# Mutating a nanobody against a Hyphomonas YbjN domain-containing protein

The target, a YbjN domain-containing protein from Hyphomonas sp.: MRCFAVIGLVLSASFPAAAEPVSMMSAKQALADAGADGVALAYNDGSPVISGTMDETPFEALLSGCGGTDLTCTRVQLQACFALPGQSRIEALEFVNDWNGGNRLTIAAAQDDWLGQSACLKYVDDLEGMSRFGKDEIFLWRIELEDFRQAVADMAPQAVTADRLDSGGP

The starting nanobody: EVQLVESGGGLVQPGGSLRLSCAASGYTSIINLTGWYRQAPGKGREFVAAIDNFGITRYADSVKGRFTISRDNSKNTVYLQMNSLRAEDTAVYYCAALRLGILAKDYWGQGTQVTVSS

In silico complex, binder last:
């Protein structure tokens, strides 16, 4: 075994990388730095939520388990919801089941309300473990979000009546 | 906060056409779905048509083939083209915008009257 590095001690000095502390403000900044637009704090019944858009898709970030003097948090959930116009409840449930049956980093859930069906894409990161919330995690979310958006578009066979097609483009 | 203003209502004869407009202002980037609902006298509010951020449309069965929803993103305006109007289309038409998710909220315009009568 030949150690060509000047640092012959590196083998014993490797430590597991520690997750950086995450707060509402640091998460907000990380999302903005990763290209989210209009990133802002909002509240749902007193619980803080970060809102914004990623590639023109509205999303929300909910931090939980926040406390201590620096208000660091133990969990982050990203969520983006899509209306499923013209879809029945069964079609919406089959759609999210097919998504979840894939090899995905996210989970989708169907919702039924008085305005019809919707599907919400969720990413949850447990920050107390070895997980982190930064550019790499947000990049993975962005990839999954675009794939999900495309899957939603593909389930809606009315594309020929969409505004872009009816308006003649661009 | 989002504000919606409808226009284009009026009186029209059966078989005629009208085009409704819904101009949106404020923080509209958070809106997932924009659409039209109507309320006839003595009835509840009924879904008519909706369009999402990506141009996907949905229609109530009672208006399919007669009504067309569209959007001009440069003007933040959604349109409802109503053709082959019938007496049962008489109602106040409301523009609505829906935010989905944790911060879910409905935004409604003031309404515009459509009357189909000779």
């Amino acid at each position: 075994m030949r150690c060509f590095a000047v640092i012959g001690l590196v083998l014993s000095a490797s430590f597991p990388a520690a997750a950086e502390p995450v707060s509402m403000m640091s998460a907000k900044q990380a999302l903005a730095d990763a290209g989210a637009d209009g990133v802002a704090l909002a509240y749902n019944d007193g619980s803080p939520v970060i809102s914004g858009t990623m590639d023109e898709t509205p999303f929300e970030a909910l931090l939980s388990g926040c406390g201590g003097t620096d208000l660091t948090c133990t969990r982050v959930q990203l969520q983006a919801c899509f209306a499923l116009p013209g879809q029945s409840r069964i079609e919406a449930l089959e759609f999210v089941n097919d998504w979840n049956g894939g090899n995905r980093l996210t989970i989708a859930a169907a919702q039924d309300d008085w305005l019809g069906q919707s599907a919400c894409l969720k990413y949850v990161d447990d920050l107390e473990g070895m997980s982190r919330f930064g550019k790499d995690e947000i990049f993975l979310w962005r990839i999954e979000l675009e794939d999900f958006r495309q899957a939603v578009a593909d389930m809606a066979p009315q594309a020929v009546t969409a505004d872009r097609l009816d308006s003649g483009g661009p | 906060e989002v504000q919606l203003v409808e226009s284009g209502g009026g009186l029209v004869q059966p078989g005629g056409s009208l085009r409704l407009s819904c101009a949106a202002s404020g923080y509209t980037s958070i809106i997932n779905l924009t659409g039209w609902y109507r309320q006839a006298p003595g009835k509840g509010r009924e879904f008519v048509a909706a369009i999402d951020n990506f141009g996907i449309t949905r229609y109530a069965d009672s208006v399919k083939g007669r009504f067309t929803i569209s959007r001009d993103n440069s003007k933040n305006t959604v349109y409802l083209q109503m053709n082959s109007l019938r007496a049962e289309d008489t109602a106040v038409y409301y523009c609505a915008a829906l935010r989905l998710g944790i911060l879910a909220k409905d935004y409604w315009g003031q309404g515009t009257q459509v009357t189909v009568s000779s």

Residues are numbered sequentially along each chain, without an antibody numbering scheme. Every structure and binding outcome here is computed, not measured.

The site consists largely of target strands and adjoining loops. In the nanobody's first binding loop, CDR1, Asn32 hydrogen-bonds to the backbone of target Cys81. In CDR2, Phe54 rests against target Phe82 and Arg149. In CDR3, Leu100 covers target Cys81 and its neighbours, while the backbones of Ile102 and Leu103 hydrogen-bond to target Glu60.

## Asp106Ile

Bearing the aspartate 106 to isoleucine mutation, the binder is predicted to bind with about unchanged strength. Aspartate only grazes target Trp114 and Leu115, whereas isoleucine packs against Trp114. The added nonpolar contact brings no clear gain, so the starting design stays.

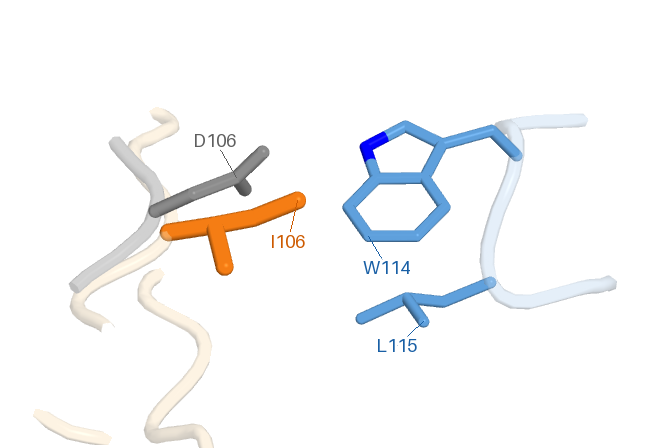
Aspartate 106 (gray) to isoleucine (orange), with target Trp114 and Leu115 (blue). Each close-up shows one of several predicted models, with close polar atoms joined by dashes; the discussion ignores those that don't recur across predictions.

## Leu98Gly, Gly101Gln, Ile102Val

Introduce leucine 98 to glycine, glycine 101 to glutamine and isoleucine 102 to valine, and what you get is a steep decline in predicted binding. Leu98 normally meets target Leu115, and Ile102 meets target Asn44, Glu60 and Leu62. Trimming both may cost packing, but the design has no reliable pose to confirm this.

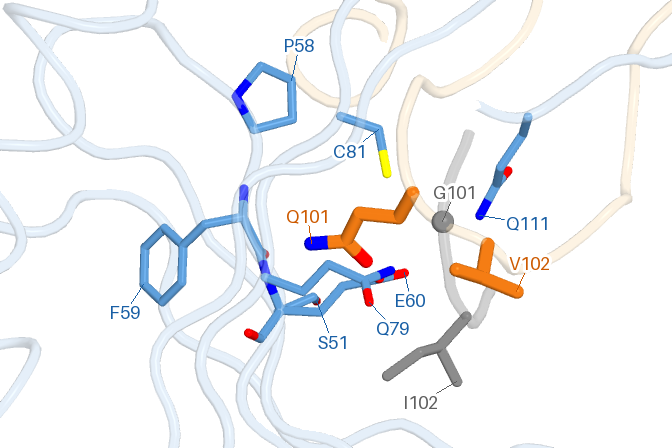
Isoleucine 102 to valine and glycine 101 to glutamine, overlaid on the earlier pose, with target Glu60, Gln79 and Cys81.

## Asn32Tyr

The modelled interaction between the target and the asparagine 32 to tyrosine variant suffers badly. No dependable pose emerges. Asparagine's small amide bonds to the backbone of target Cys81, and a bulky ring probably cannot fit that geometry.

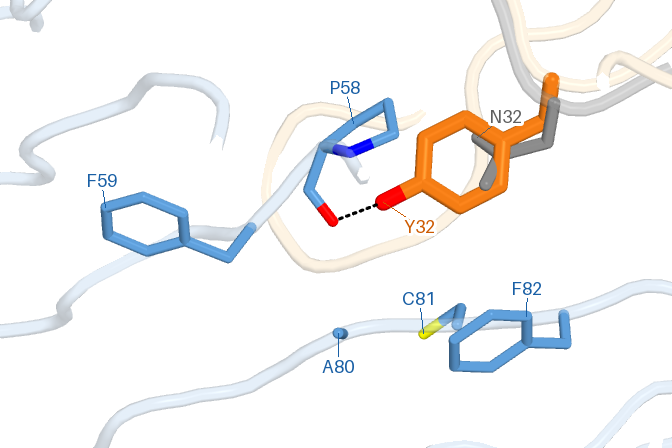
Asparagine 32 to tyrosine, with target Pro58, Cys81 and Phe82.

## Leu33Tyr, Gly55Asp, Ile102Pro

On this prediction, leucine 33 to tyrosine, glycine 55 to aspartate and isoleucine 102 to proline would make binding much weaker. The new contacts are uncertain, but proline lacks the backbone hydrogen needed to bond with target Glu60. Tyrosine may also crowd target Ala83, where Leu33 sits.

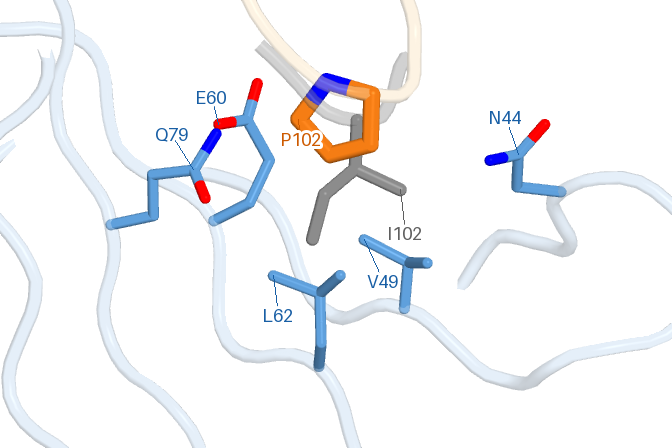
Isoleucine 102 to proline, with target Asn44, Glu60 and Leu62.

## Thr57Ile

Bearing threonine 57 to isoleucine, the binder is expected to bind about as strongly as before. Threonine has no steady partner, while isoleucine, in a shifted pose, merely brushes target Ala159 and Val160. The starting design remains the best design so far.

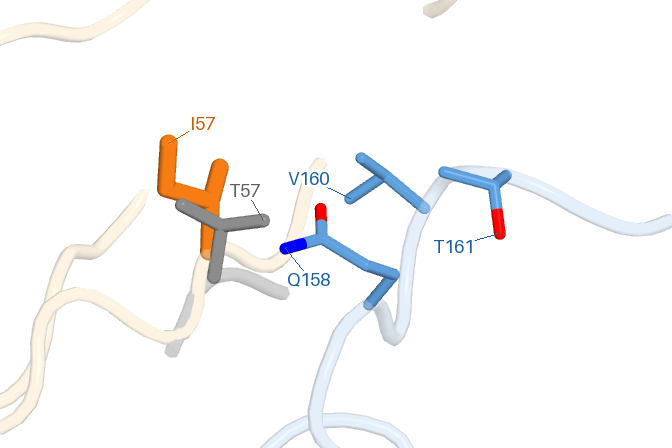
Threonine 57 to isoleucine, with target Gln158 and Val160.

## Phe54Gln, Leu100Val, Gly101Lys

Introduce phenylalanine 54 to glutamine, leucine 100 to valine and glycine 101 to lysine, and predicted binding falls sharply. Phe54 and Leu100 both lie against target Phe82, so losing the ring and shortening the leucine may uncover that nonpolar patch. The design cannot be placed reliably.

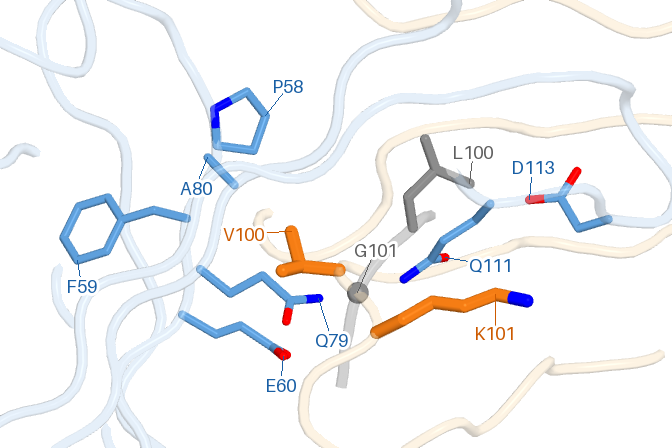
Leucine 100 to valine and glycine 101 to lysine, with target Glu60 and Gln79.

## Ser29Lys

The predicted interaction between the target and the serine 29 to lysine variant is essentially unaffected. Either side chain only skims target Thr53 and Pro58, suggesting a peripheral position. The mutation is not kept.

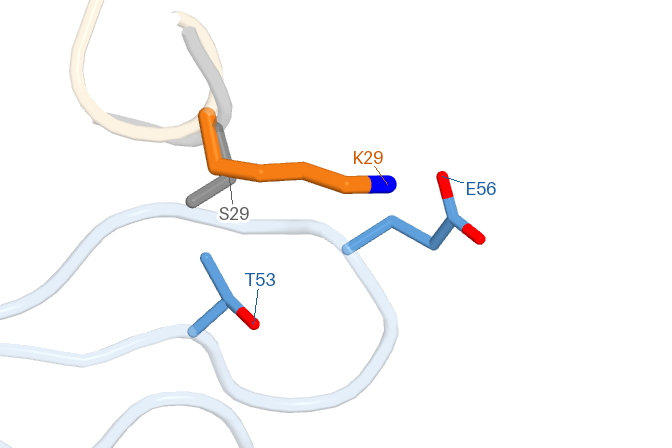
Serine 29 to lysine, with target Thr53 and Glu56.

## Asn32Arg, Arg58Tyr, Leu100Met

On this prediction, asparagine 32 to arginine, arginine 58 to tyrosine and leucine 100 to methionine would make binding far weaker. Asn32 and Leu100 originally engage target Cys81, and Arg58 lies on target Pro85 and Gly86. Losing the asparagine's bond is a plausible cause, though the pose is unresolved.

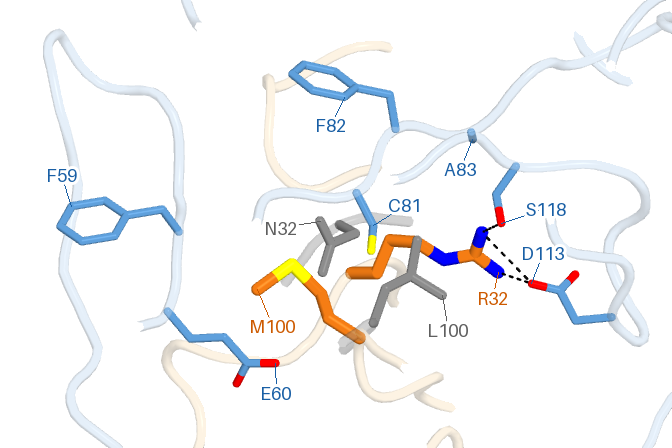
Leucine 100 to methionine and asparagine 32 to arginine, with target Cys81 and Phe82.

## Thr57Leu, Leu100Pro, Ile102Thr

Bearing threonine 57 to leucine, leucine 100 to proline and isoleucine 102 to threonine, the binder is predicted to bind much less strongly. With no trustworthy pose, the cause is conjecture: proline may bend CDR3 away from target Cys81, and threonine offers target Leu62 less nonpolar surface.

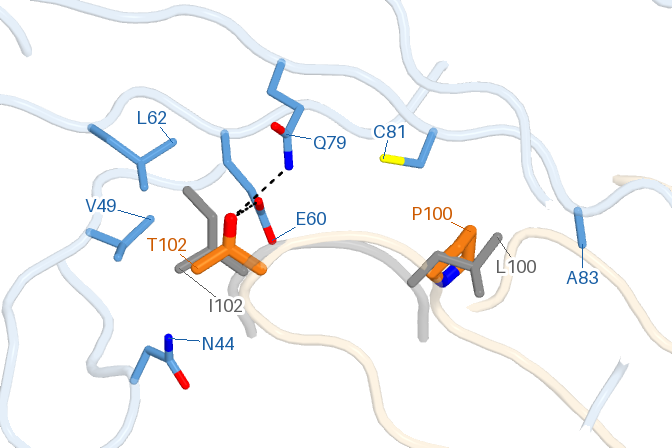
Isoleucine 102 to threonine and leucine 100 to proline, with target Leu62 and Cys81.

## Gly101Tyr, Ile102Tyr, Asp106Val

Introduce glycine 101 to tyrosine, isoleucine 102 to tyrosine and aspartate 106 to valine, and you get a large drop in computed binding. Gly101 sits lightly against target Glu60, Gln79 and Cys81, where adjacent rings may not fit. The new arrangement is uncertain.

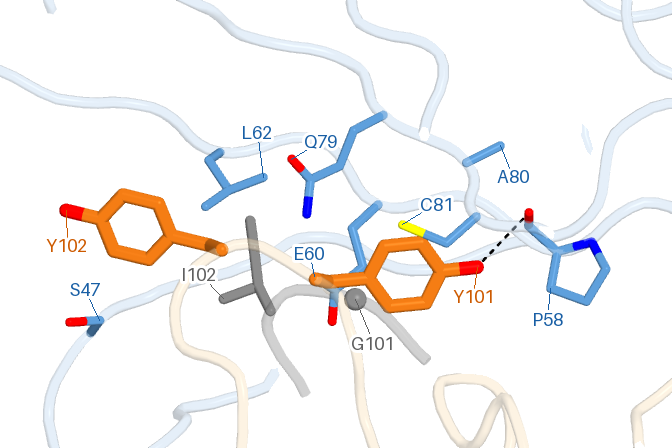
Isoleucine 102 and glycine 101 to tyrosine, with target Glu60 and Gln79.

## Ser29Thr, Leu98Phe, Leu103Trp

With serine 29 to threonine, leucine 98 to phenylalanine and leucine 103 to tryptophan, the modelled interaction suffers greatly. Leu98 fits against target Leu115, and Leu103 against target Val49 and Glu60. Aromatic replacements may be too bulky, although no firm pose shows it.

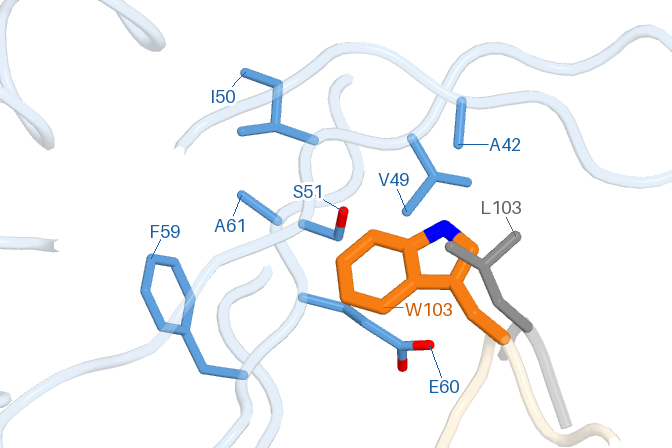
Leucine 103 to tryptophan, overlaid on the earlier pose, with target Val49 and Glu60.

## Ile30Leu, Thr57Ile, Arg58Asn

On this prediction, isoleucine 30 to leucine, threonine 57 to isoleucine and arginine 58 to asparagine would make binding stronger. The pose shifts, and residue 30 trades a faint touch on target Pro58 for packing against target Gly52. Asn58 keeps arginine's contact with target Pro85 and adds a hydrogen bond to target Gln158, which suits a short polar residue.

Ile57 only grazes the target and is neutral alone, so the gain probably involves the other mutations or the combination. All three carry forward in the best design so far.

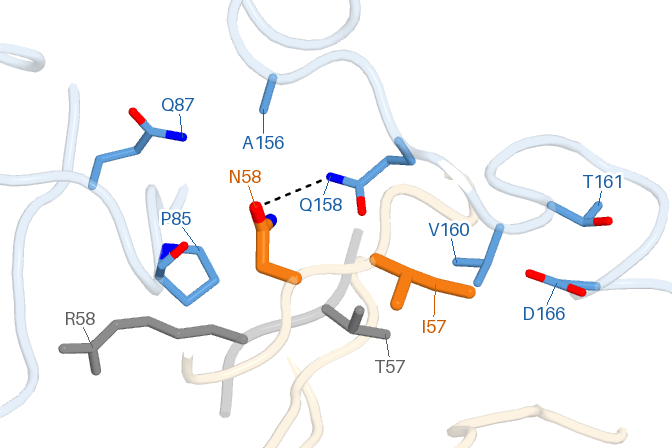
Arginine 58 to asparagine and threonine 57 to isoleucine, with target Pro85, Gln158 and Val160.

## Asn58Tyr, Leu98Ser, Leu100Phe

Bearing asparagine 58 to tyrosine, leucine 98 to serine and leucine 100 to phenylalanine, the binder is expected to bind far less strongly. It finds no convincing placement. The bond to target Gln158 and the leucines' packing against target Leu115 and Cys81 may all be disturbed.

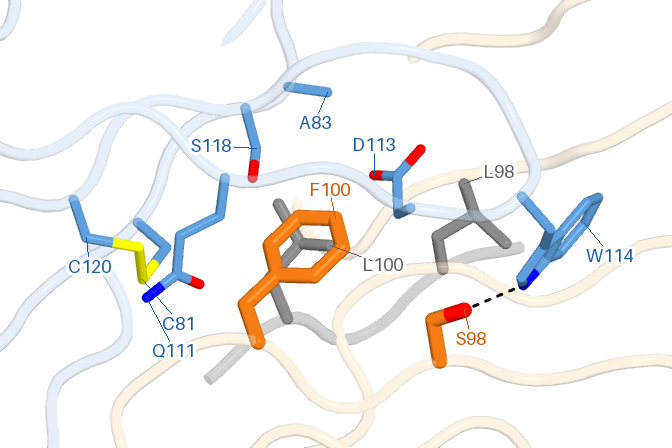
Leucine 100 to phenylalanine and leucine 98 to serine, with target Cys81 and Trp114.

## Asp52Ser

Introduce aspartate 52 to serine and what you get is an improvement in predicted binding. Aspartate makes no steady contact, whereas serine settles against target Pro85. A smaller, uncharged side chain is probably easier to bury beside that nonpolar ring.

As the pose shifts, binder Ile56 moves from target Ala153 to Pro85, and Tyr37 in the binder's framework gains target Trp114 and Leu115. Some of the benefit may therefore be indirect. This becomes the best design so far.

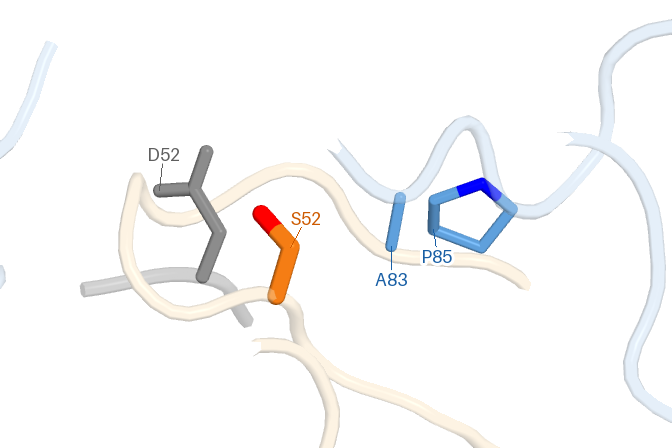
Aspartate 52 to serine, with target Ala83 and Pro85.

## Ser29Phe, Asn32Ser, Ile102Trp

With serine 29 to phenylalanine, asparagine 32 to serine and isoleucine 102 to tryptophan, the predicted interaction suffers. Phe29 gains packing against target Thr53. Trp102 keeps the backbone bond to target Glu60 and spreads over target Ala61, Leu62, Gln77 and Gln79.

Ser32, however, loses the hydrogen bond to target Cys81. That loss may outweigh the added packing, though these mutations are not tested separately.

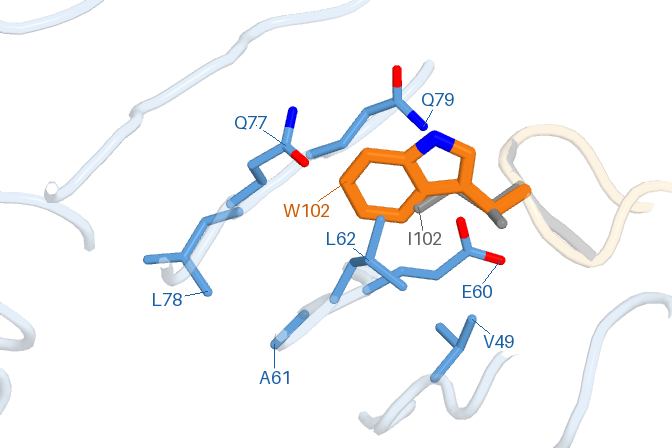
Isoleucine 102 to tryptophan, with target Glu60, Leu62 and Gln79.

## Asn53Trp, Leu98Trp, Leu100Pro

On this prediction, asparagine 53 to tryptophan, leucine 98 to tryptophan and leucine 100 to proline would make binding much weaker. The rings may crowd target Pro58 and Leu115, and proline may undo Leu100's fit against target Cys81 and Ala83. The pose is too uncertain to tell.

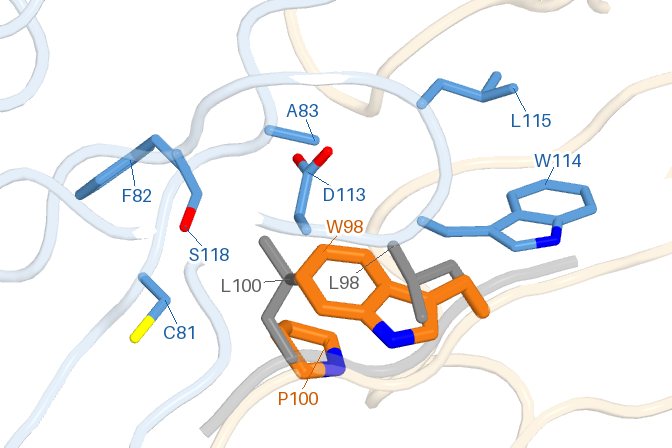
Leucine 100 to proline and leucine 98 to tryptophan, with target Cys81, Ala83 and Leu115.

## Leu33Val, Arg99His, Gly101Leu

Bearing leucine 33 to valine, arginine 99 to histidine and glycine 101 to leucine, the binder is predicted to bind far less strongly. In the best design so far, Leu33 touches target Ala83 and Pro85, and Arg99 forms a salt bridge with target Glu60. Histidine, shorter and mostly neutral, is unlikely to keep that bridge, but the new contacts are unresolved.

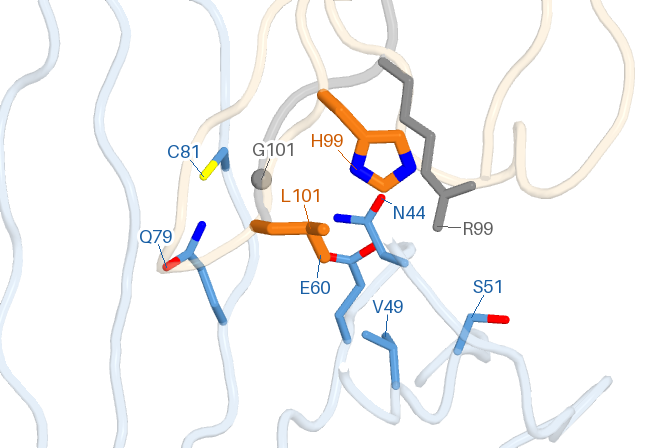
Glycine 101 to leucine and arginine 99 to histidine, with target Glu60 and Gln79.

## What the target wants from a binder

The best design overall carries isoleucine 30 to leucine, aspartate 52 to serine, threonine 57 to isoleucine and arginine 58 to asparagine. Its interface is modelled with confidence, and its predicted binding is far better than the starting design's.

Its sequence: EVQLVESGGGLVQPGGSLRLSCAASGYTSLINLTGWYRQAPGKGREFVAAISNFGIINYADSVKGRFTISRDNSKNTVYLQMNSLRAEDTAVYYCAALRLGILAKDYWGQGTQVTVSS

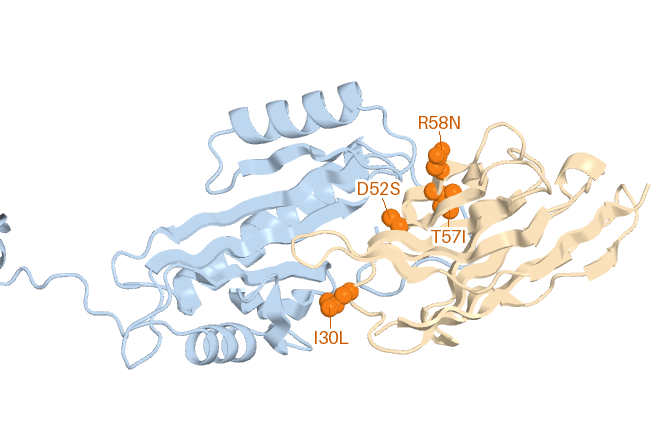
The final complex, with the target pale blue, the binder pale orange and the mutated side chains as orange spheres.

The predictions favor keeping the binder's polar anchors: Asn32 against the backbone of target Cys81, and Arg99 and the backbone of residues 102 and 103 against target Glu60. Around these, they favor aliphatic side chains at binder positions 33, 98, 100, 102 and 103, with phenylalanine at 54 and glycine at 101. Most of that evidence comes from combined mutations, so individual requirements remain inferred.

The predicted gains center on CDR2, where small, neutral Ser52 and Asn58 sit against target Pro85. Binder positions 29 and 106 tolerate the single mutations tried without benefit. The predictions argue against replacing Asn32, shrinking the CDR3 leucines, or putting proline or large rings into the stretch from 98 to 103.